The target, the Barwin domain of pro-hevein from Hevea brasiliensis: GSASNVLATYHLYNSQDHGWDLNAASAYCSTWDANKPYSWRSKYGWTAFCGPVGAHGQSSCGKCLSVTNTGTGAKTTVRIVDQCSNGGLDLDVNVFRQLDTDGKGYERGHITVNYQFVDCGD

The starting design, a 91-residue minibinder: NRREVLRRVLEALGRFSEEEIEARLEELDLAIEALRVARRRGRTPSMSEEEQEDYRMAVLLVRGLRQMSPGVEDEELRRELMAMANALQAL

Computed backbone of the complex, before any changes:
Amino acid sequence: GSASNVLATYHLYNSQDHGWDLNAASAYCSTWDANKPYSWRSKYGWTAFCGPVGAHGQSSCGKCLSVTNTGTGAKTTVRIVDQCSNGGLDLDVNVFRQLDTDGKGYERGHITVNYQFVDCGD
Amino acid sequence: NRREVLRRVLEALGRFSEEEIEARLEELDLAIEALRVARRRGRTPSMSEEEQEDYRMAVLLVRGLRQMSPGVEDEELRRELMAMANALQAL
Repeated sequence: GSASNVLATYHLYNSQDHGWDLNAASAYCSTWDANKPYSWRSKYGWTAFCGPVGAHGQSSCGKCLSVTNTGTGAKTTVRIVDQCSNGGLDLDVNVFRQLDTDGKGYERGHITVNYQFVDCGD
Repeated sequence: NRREVLRRVLEALGRFSEEEIEARLEELDLAIEALRVARRRGRTPSMSEEEQEDYRMAVLLVRGLRQMSPGVEDEELRRELMAMANALQAL
């Protein structure tokens, strides 16, 4: 599944500072994924997911998205670890800034992205 | 002046009664206190179960502040909202 022109905001997960601990982040998916190996938890940057295409809730936990910022063309892969309510994505701030190569999204608080579910390769 | 920023945001969104706005402002006050408690306790052995729950709710509130930004058309007010939310994470 894929979606175009989706809202993305950002959240300060502080994933690296917390050792990629899903419980420390209070992430929705921690119930099922907190005990995944460090290599799994740290493989990709994190996002919350509530977009228009794809299941919401537990069934999307751990899945991966290829996310493209429509304004800059920047692209990266993220792992779903959390829920949100903005109708799109709530990206870890480091992922957000990676996609926000012109800096305008960070100041504004959001960007517009396309996303596609992709194989995590694990 | 965090209350004033949030009041202006909620007014701009246009979906809240005065009573709902006041309730949200009170929730902000509680969230700020919970964040301050967590900071003080973060270098001590423990937080009570109640303090831990208050902290979790405060984190959700701050997250919700950022998620309101797309609905705020006024560029300066939106920047004030984001600055406030990010400052609260730093408490």

The site comprised the target's L7–Y13 stretch, the acidic D82 and D90 with nearby S85, and the Y106–H110 segment. The binder met it with helices 3 and 4. Helix 3 set R63 against the acids, Q67 against S85 and D90, and R66 and P70 against the strand carrying Y10. Helix 4 supplied R78, M82, N86 and Q89. All structures and effects described here were computed, by predicting each complex and evaluating its interface, rather than measured.

## Mutant 1

R63T/P70K/N86I greatly reduced predicted binding. In the parent, R63 formed salt bridges with target D82 and D90, hydrogen-bonded to Y13 and lay against H11. Binder P70 rested on target L7, T9 and H110, and binder N86 hydrogen-bonded to Y10. The mutant could not be placed reliably. Short, neutral threonine cannot replace arginine's ion pairs, a plausible cost, though the other mutations may have contributed.

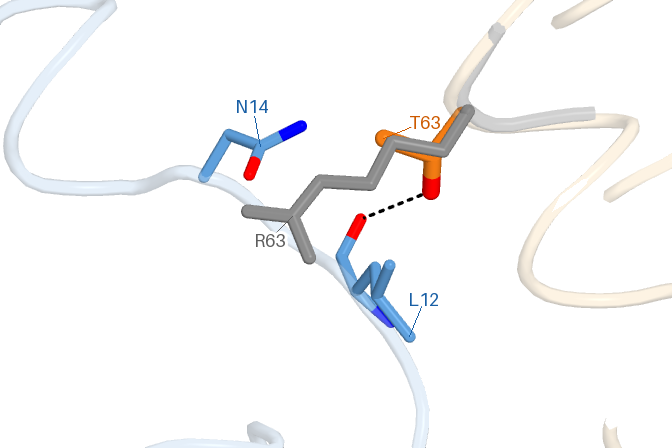
R63T near target L12 and N14, with the old binder laid onto the new pose, the old side chain gray, the new orange and target residues blue. The close-ups each come from a single predicted structure, whose polar contacts are dashed; some don't hold up in repeat predictions, and the text doesn't count them.

## Mutant 2

P70T/R78L/M82E was expected to be a much weaker binder. Besides replacing the proline, it removed R78, which had leaned on target R108, and M82, which had covered target Y10 and G109. No dependable binding mode emerged. Burying a carboxylate in methionine's place may have been costly.

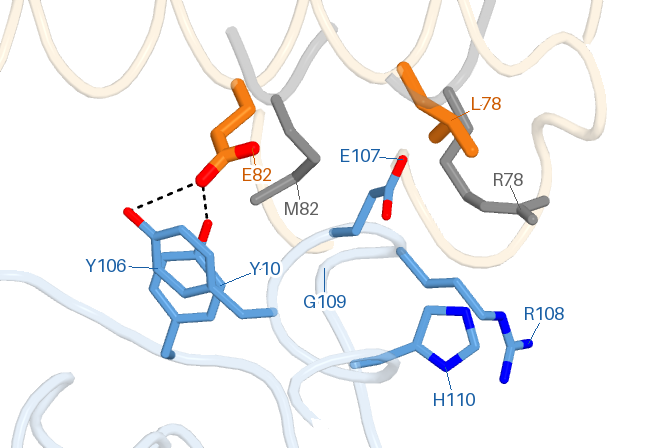
M82E and R78L with target Y10 and Y106–H110.

## Mutant 3

With R63Y/P70H/R79H, predicted binding fell sharply. Binder R79 had only grazed target E107, so suspicion fell on the other positions, where tyrosine lacked the charge to pair with the target's acids and histidine replaced a compact nonpolar ring. The modelled complex was too uncertain to confirm either explanation.

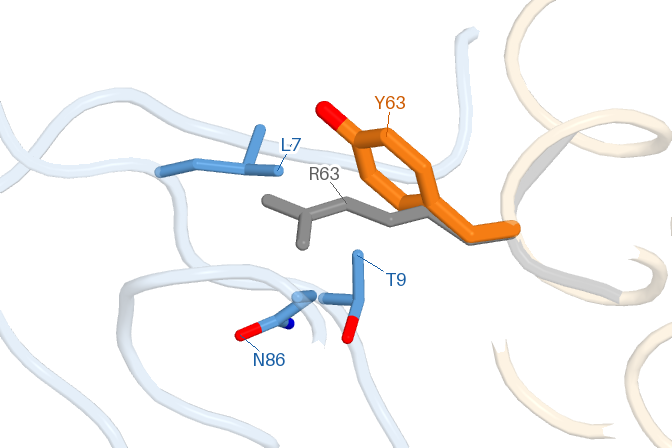
R63Y with target L7, T9 and N86, the old binder laid onto the new pose.

## Mutant 4

R24Y/Q67E/S69G left predicted binding about unchanged. Binder Q67 had hydrogen-bonded to target S85 and D90. Glutamate bonded to the side chain and backbone of S85 and touched target N86, but brought a negative charge near D90, so gains and penalties may have cancelled. Glycine gave up S69's faint contact with target R108–H110, and position 24 stayed outside the interface. The parent was retained.

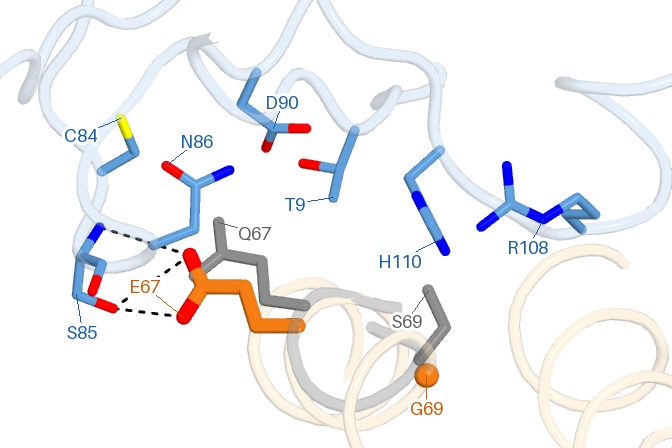
Q67E and S69G with target S85, N86, D90, R108 and H110.

## Mutant 5

Predicted binding was far weaker for Q67G/S69R/P70S. Glycine could not supply Q67's side-chain hydrogen bonds, serine offered less nonpolar surface than P70, and arginine may have crowded target R108–H110. Without a trustworthy pose, these remained inferences.

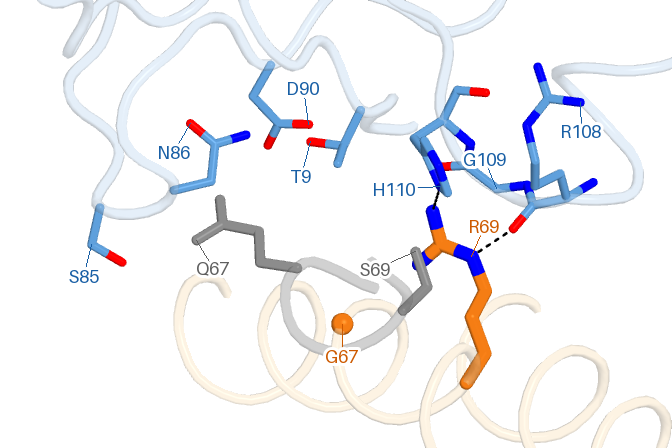
S69R and Q67G with target S85, D90 and R108–H110.

## Mutant 6

Q52K/N86E/A90E was expected to bind more weakly. Of the replaced residues, only N86 had held a steady contact, its hydrogen bond to target Y10. Added negative charge on helix 4 may have been unfavorable, but the mutant's placement was uncertain.

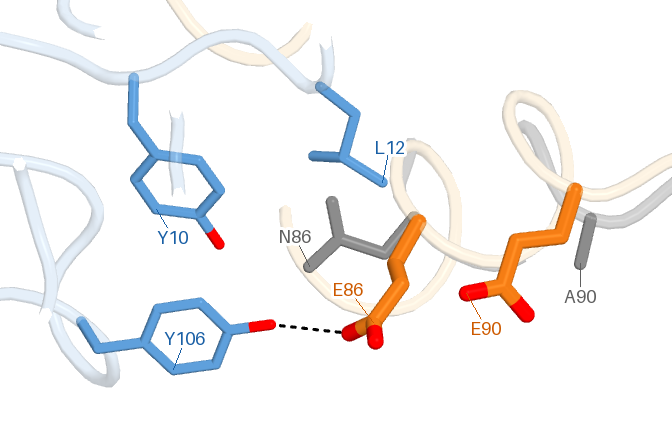
N86E and A90E with target Y10, L12 and Y106.

## Mutant 7

Q67H/M82R/Q89V brought a large reduction in predicted binding. Each original residue had engaged the target: Q67 at S85 and D90, M82 at Y10 and G109, and Q89 at L12. New contacts could not be assigned with confidence. As in mutant 2, a charged residue had replaced M82, suggesting a nonpolar preference there, although neither mutant isolated it.

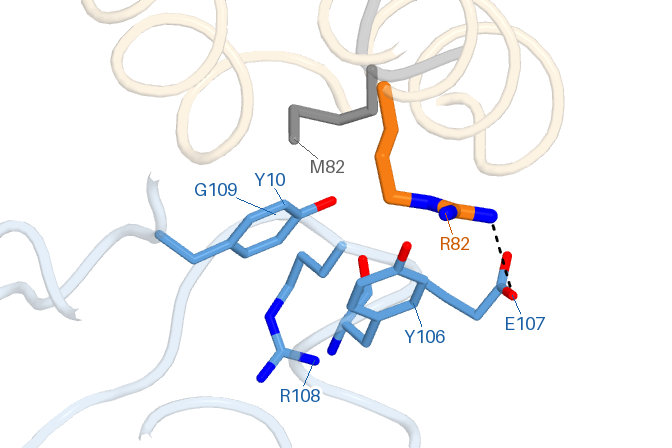
M82R with target Y10 and Y106–G109.

## Mutant 8

R24F/D29E/E73G was expected to bind about as well as the parent. None of these positions held a steady target contact before or after. Elsewhere, binder S69 gained hydrogen bonds to target H110 and the R108 backbone, while Q67 lost its bond to target D90, among shifts that apparently balanced. The mutations were not kept.

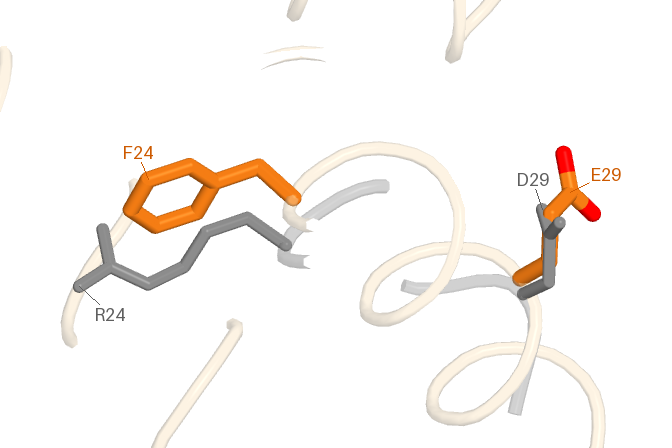
R24F and D29E, with no target residue close enough to draw.

## Mutant 9

R41K/R43Y/L61F improved predicted binding and became the parent. Neither the old nor the new side chains engaged the target consistently, and packing against target T9 merely passed from binder P70 to Q67. The contacts did not explain the gain.

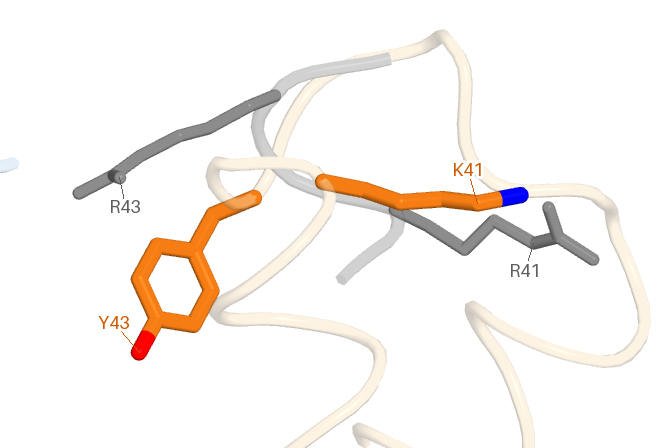
R41K and R43Y, with no target residue in drawing range.

## Mutant 10

Y43E/S69A/A90R made little difference to predicted binding and was set aside. Position 43 still had no steady partner, A69 just brushed target R108, and R90 skimmed target L12. Like mutant 4, this suggested that a small residue at 69 could do without the hydroxyl.

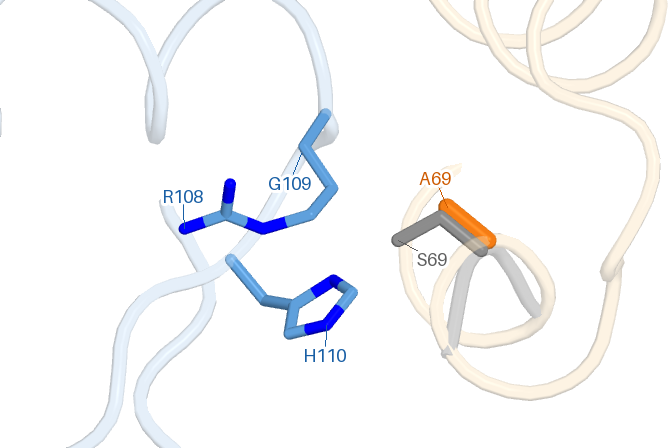
S69A with target R108, G109 and H110.

## Mutant 11

For P70Q/R78W/R79K, predicted binding was essentially unchanged, and the parent stood. Glutamine lost proline's contact with target L7 but stayed against H110, hydrogen-bonding to it and, through a backbone interaction, to R108. Binder W78 spread over target E107 and R108, while position 79 loosened its contact with E107. Proline was therefore replaceable in this setting, perhaps because new hydrogen bonds and packing compensated.

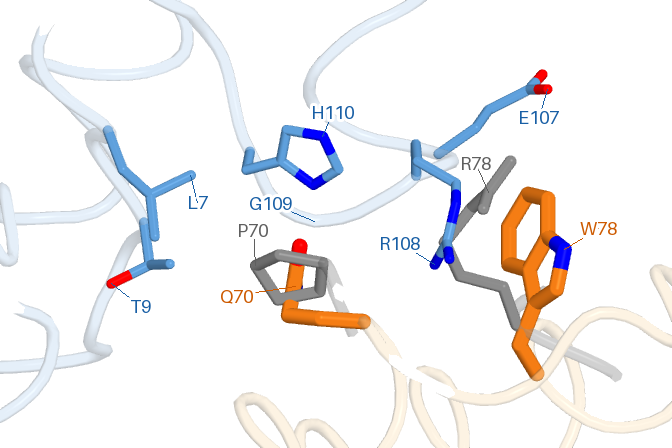
P70Q and R78W with target L7, T9 and E107–H110.

## Mutant 12

I21Q/E27L/M47Y was expected to be a stronger binder and was carried forward. Positions 21 and 27 lay in helix 2 and position 47 in a loop, all without lasting target contacts in either design. An indirect effect on the binder's fold was possible, but the interface offered no explanation.

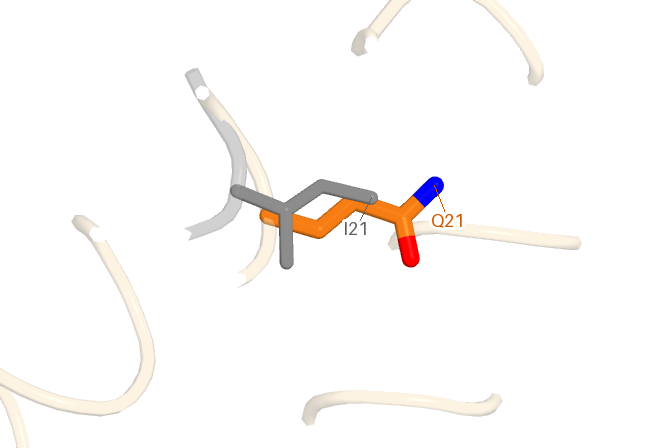
I21Q, with no target residue near enough to show.

## Mutant 13

Predicted binding improved with R2F/N86R/Q89D, which became the parent. Binder N86 had hydrogen-bonded to target Y10; arginine instead lay against Y106 and hydrogen-bonded to the E107 backbone. Its long side chain and flat, cationic tip suit an aromatic ring beside a backbone carbonyl, making it the likeliest contributor, though it was not tested alone. Binder D89 preserved the contact with target L12, position 2 remained outside the interface, and binder R66 gained a hydrogen bond to the Y10 backbone.

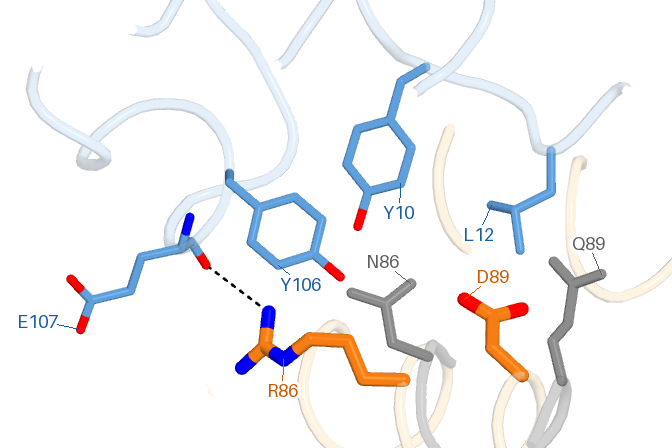
N86R and Q89D with target Y10, L12, Y106 and E107.

## Mutant 14

E4S/S69L/A90E was predicted to be a far weaker binder. In this parent, S69 hydrogen-bonded to the backbone of target R108, whereas E4 and A90 had no regular partners. No reliable pose was found. Since glycine and alanine had been tolerated at 69 in earlier parents, leucine's bulk seemed a likelier problem than the missing hydroxyl. A90E, shared with mutant 6, could also have contributed.

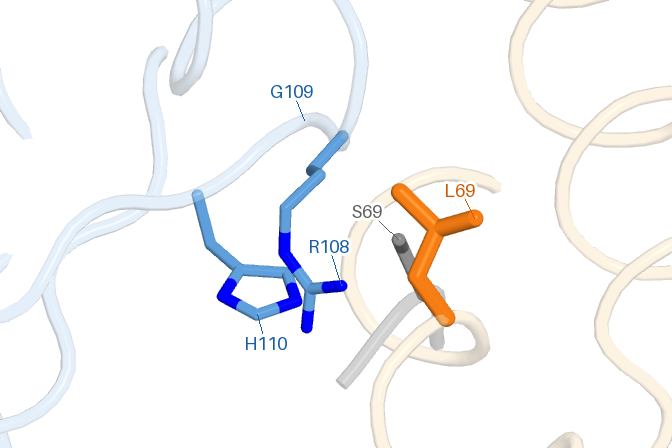
S69L with target R108, G109 and H110.

## Mutant 15

F2R/S46G/R86N reduced predicted binding greatly. The restored asparagine hydrogen-bonded to target Y10 and Y106 but lacked arginine's packing on Y106 and its bond to the E107 backbone. Helix 3 also loosened, as R66 lost its bond to the target's Y10 backbone, Q67 its bond to D90, and P70 its contact with L7. Positions 2 and 46 had no steady target contacts, so the result supported a role for R86 without proving it.

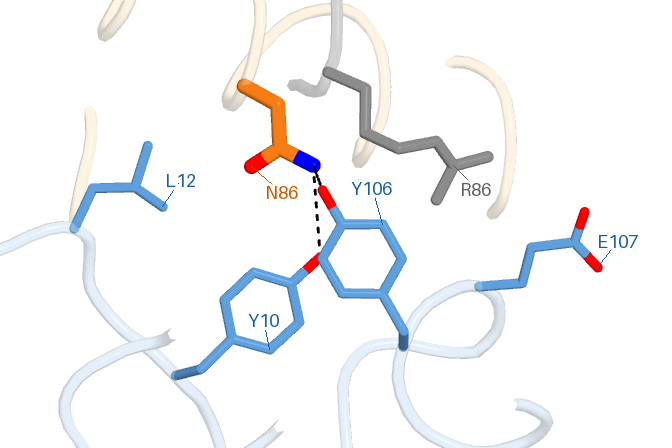
R86N with target Y10, L12, Y106 and E107.

## The final design

The best design was mutant 13: NFREVLRRVLEALGRFSEEEQEARLELLDLAIEALRVARRKGYTPSYSEEEQEDYRMAVLFVRGLRQMSPGVEDEELRRELMAMARALDAL

It combined R41K/R43Y/L61F, I21Q/E27L/M47Y and R2F/N86R/Q89D. It was expected to be a far stronger binder than the starting design, and its interface was modelled with moderate confidence. Of the mutated positions, only 86 and 89 steadily touched the target, leaving part of the gain unexplained.

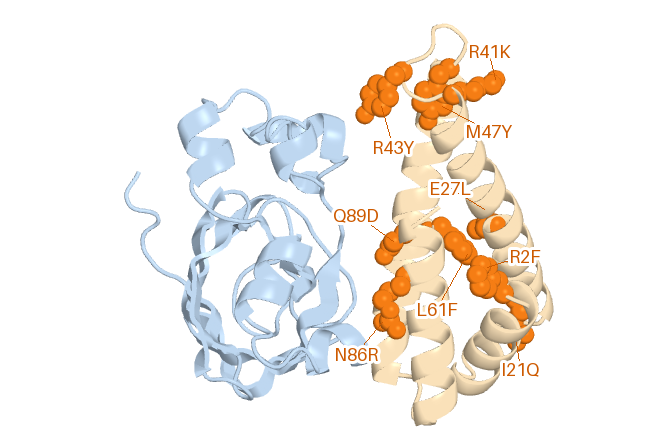
The final complex, with the target pale blue, the binder pale orange and side chains that differ from the start as orange spheres.

## What the predictions favored

On helix 3, the predictions favored arginine at 63 to pair with target D82 and D90, and a hydrogen-bonding side chain at 67, where glutamine was retained and glutamate tolerated. Position 69 suited a small residue beside target R108. Position 70 needed to meet target H110, it appeared, with proline or, in one combination, glutamine. Binder R66 lay against target Y10 but was never varied.

On helix 4, they favored nonpolar methionine at 82 over target Y10 and G109, and arginine at 86 reaching Y106 and the E107 backbone. Either glutamine or aspartate at 89 could rest on target L12.

The changes to avoid, each inferred from combined mutations, were removing the positive charge at 63, placing glycine or histidine at 67, adding bulk at 69, introducing a charge at 82, returning 86 to asparagine, and putting glutamate at 86 or 90.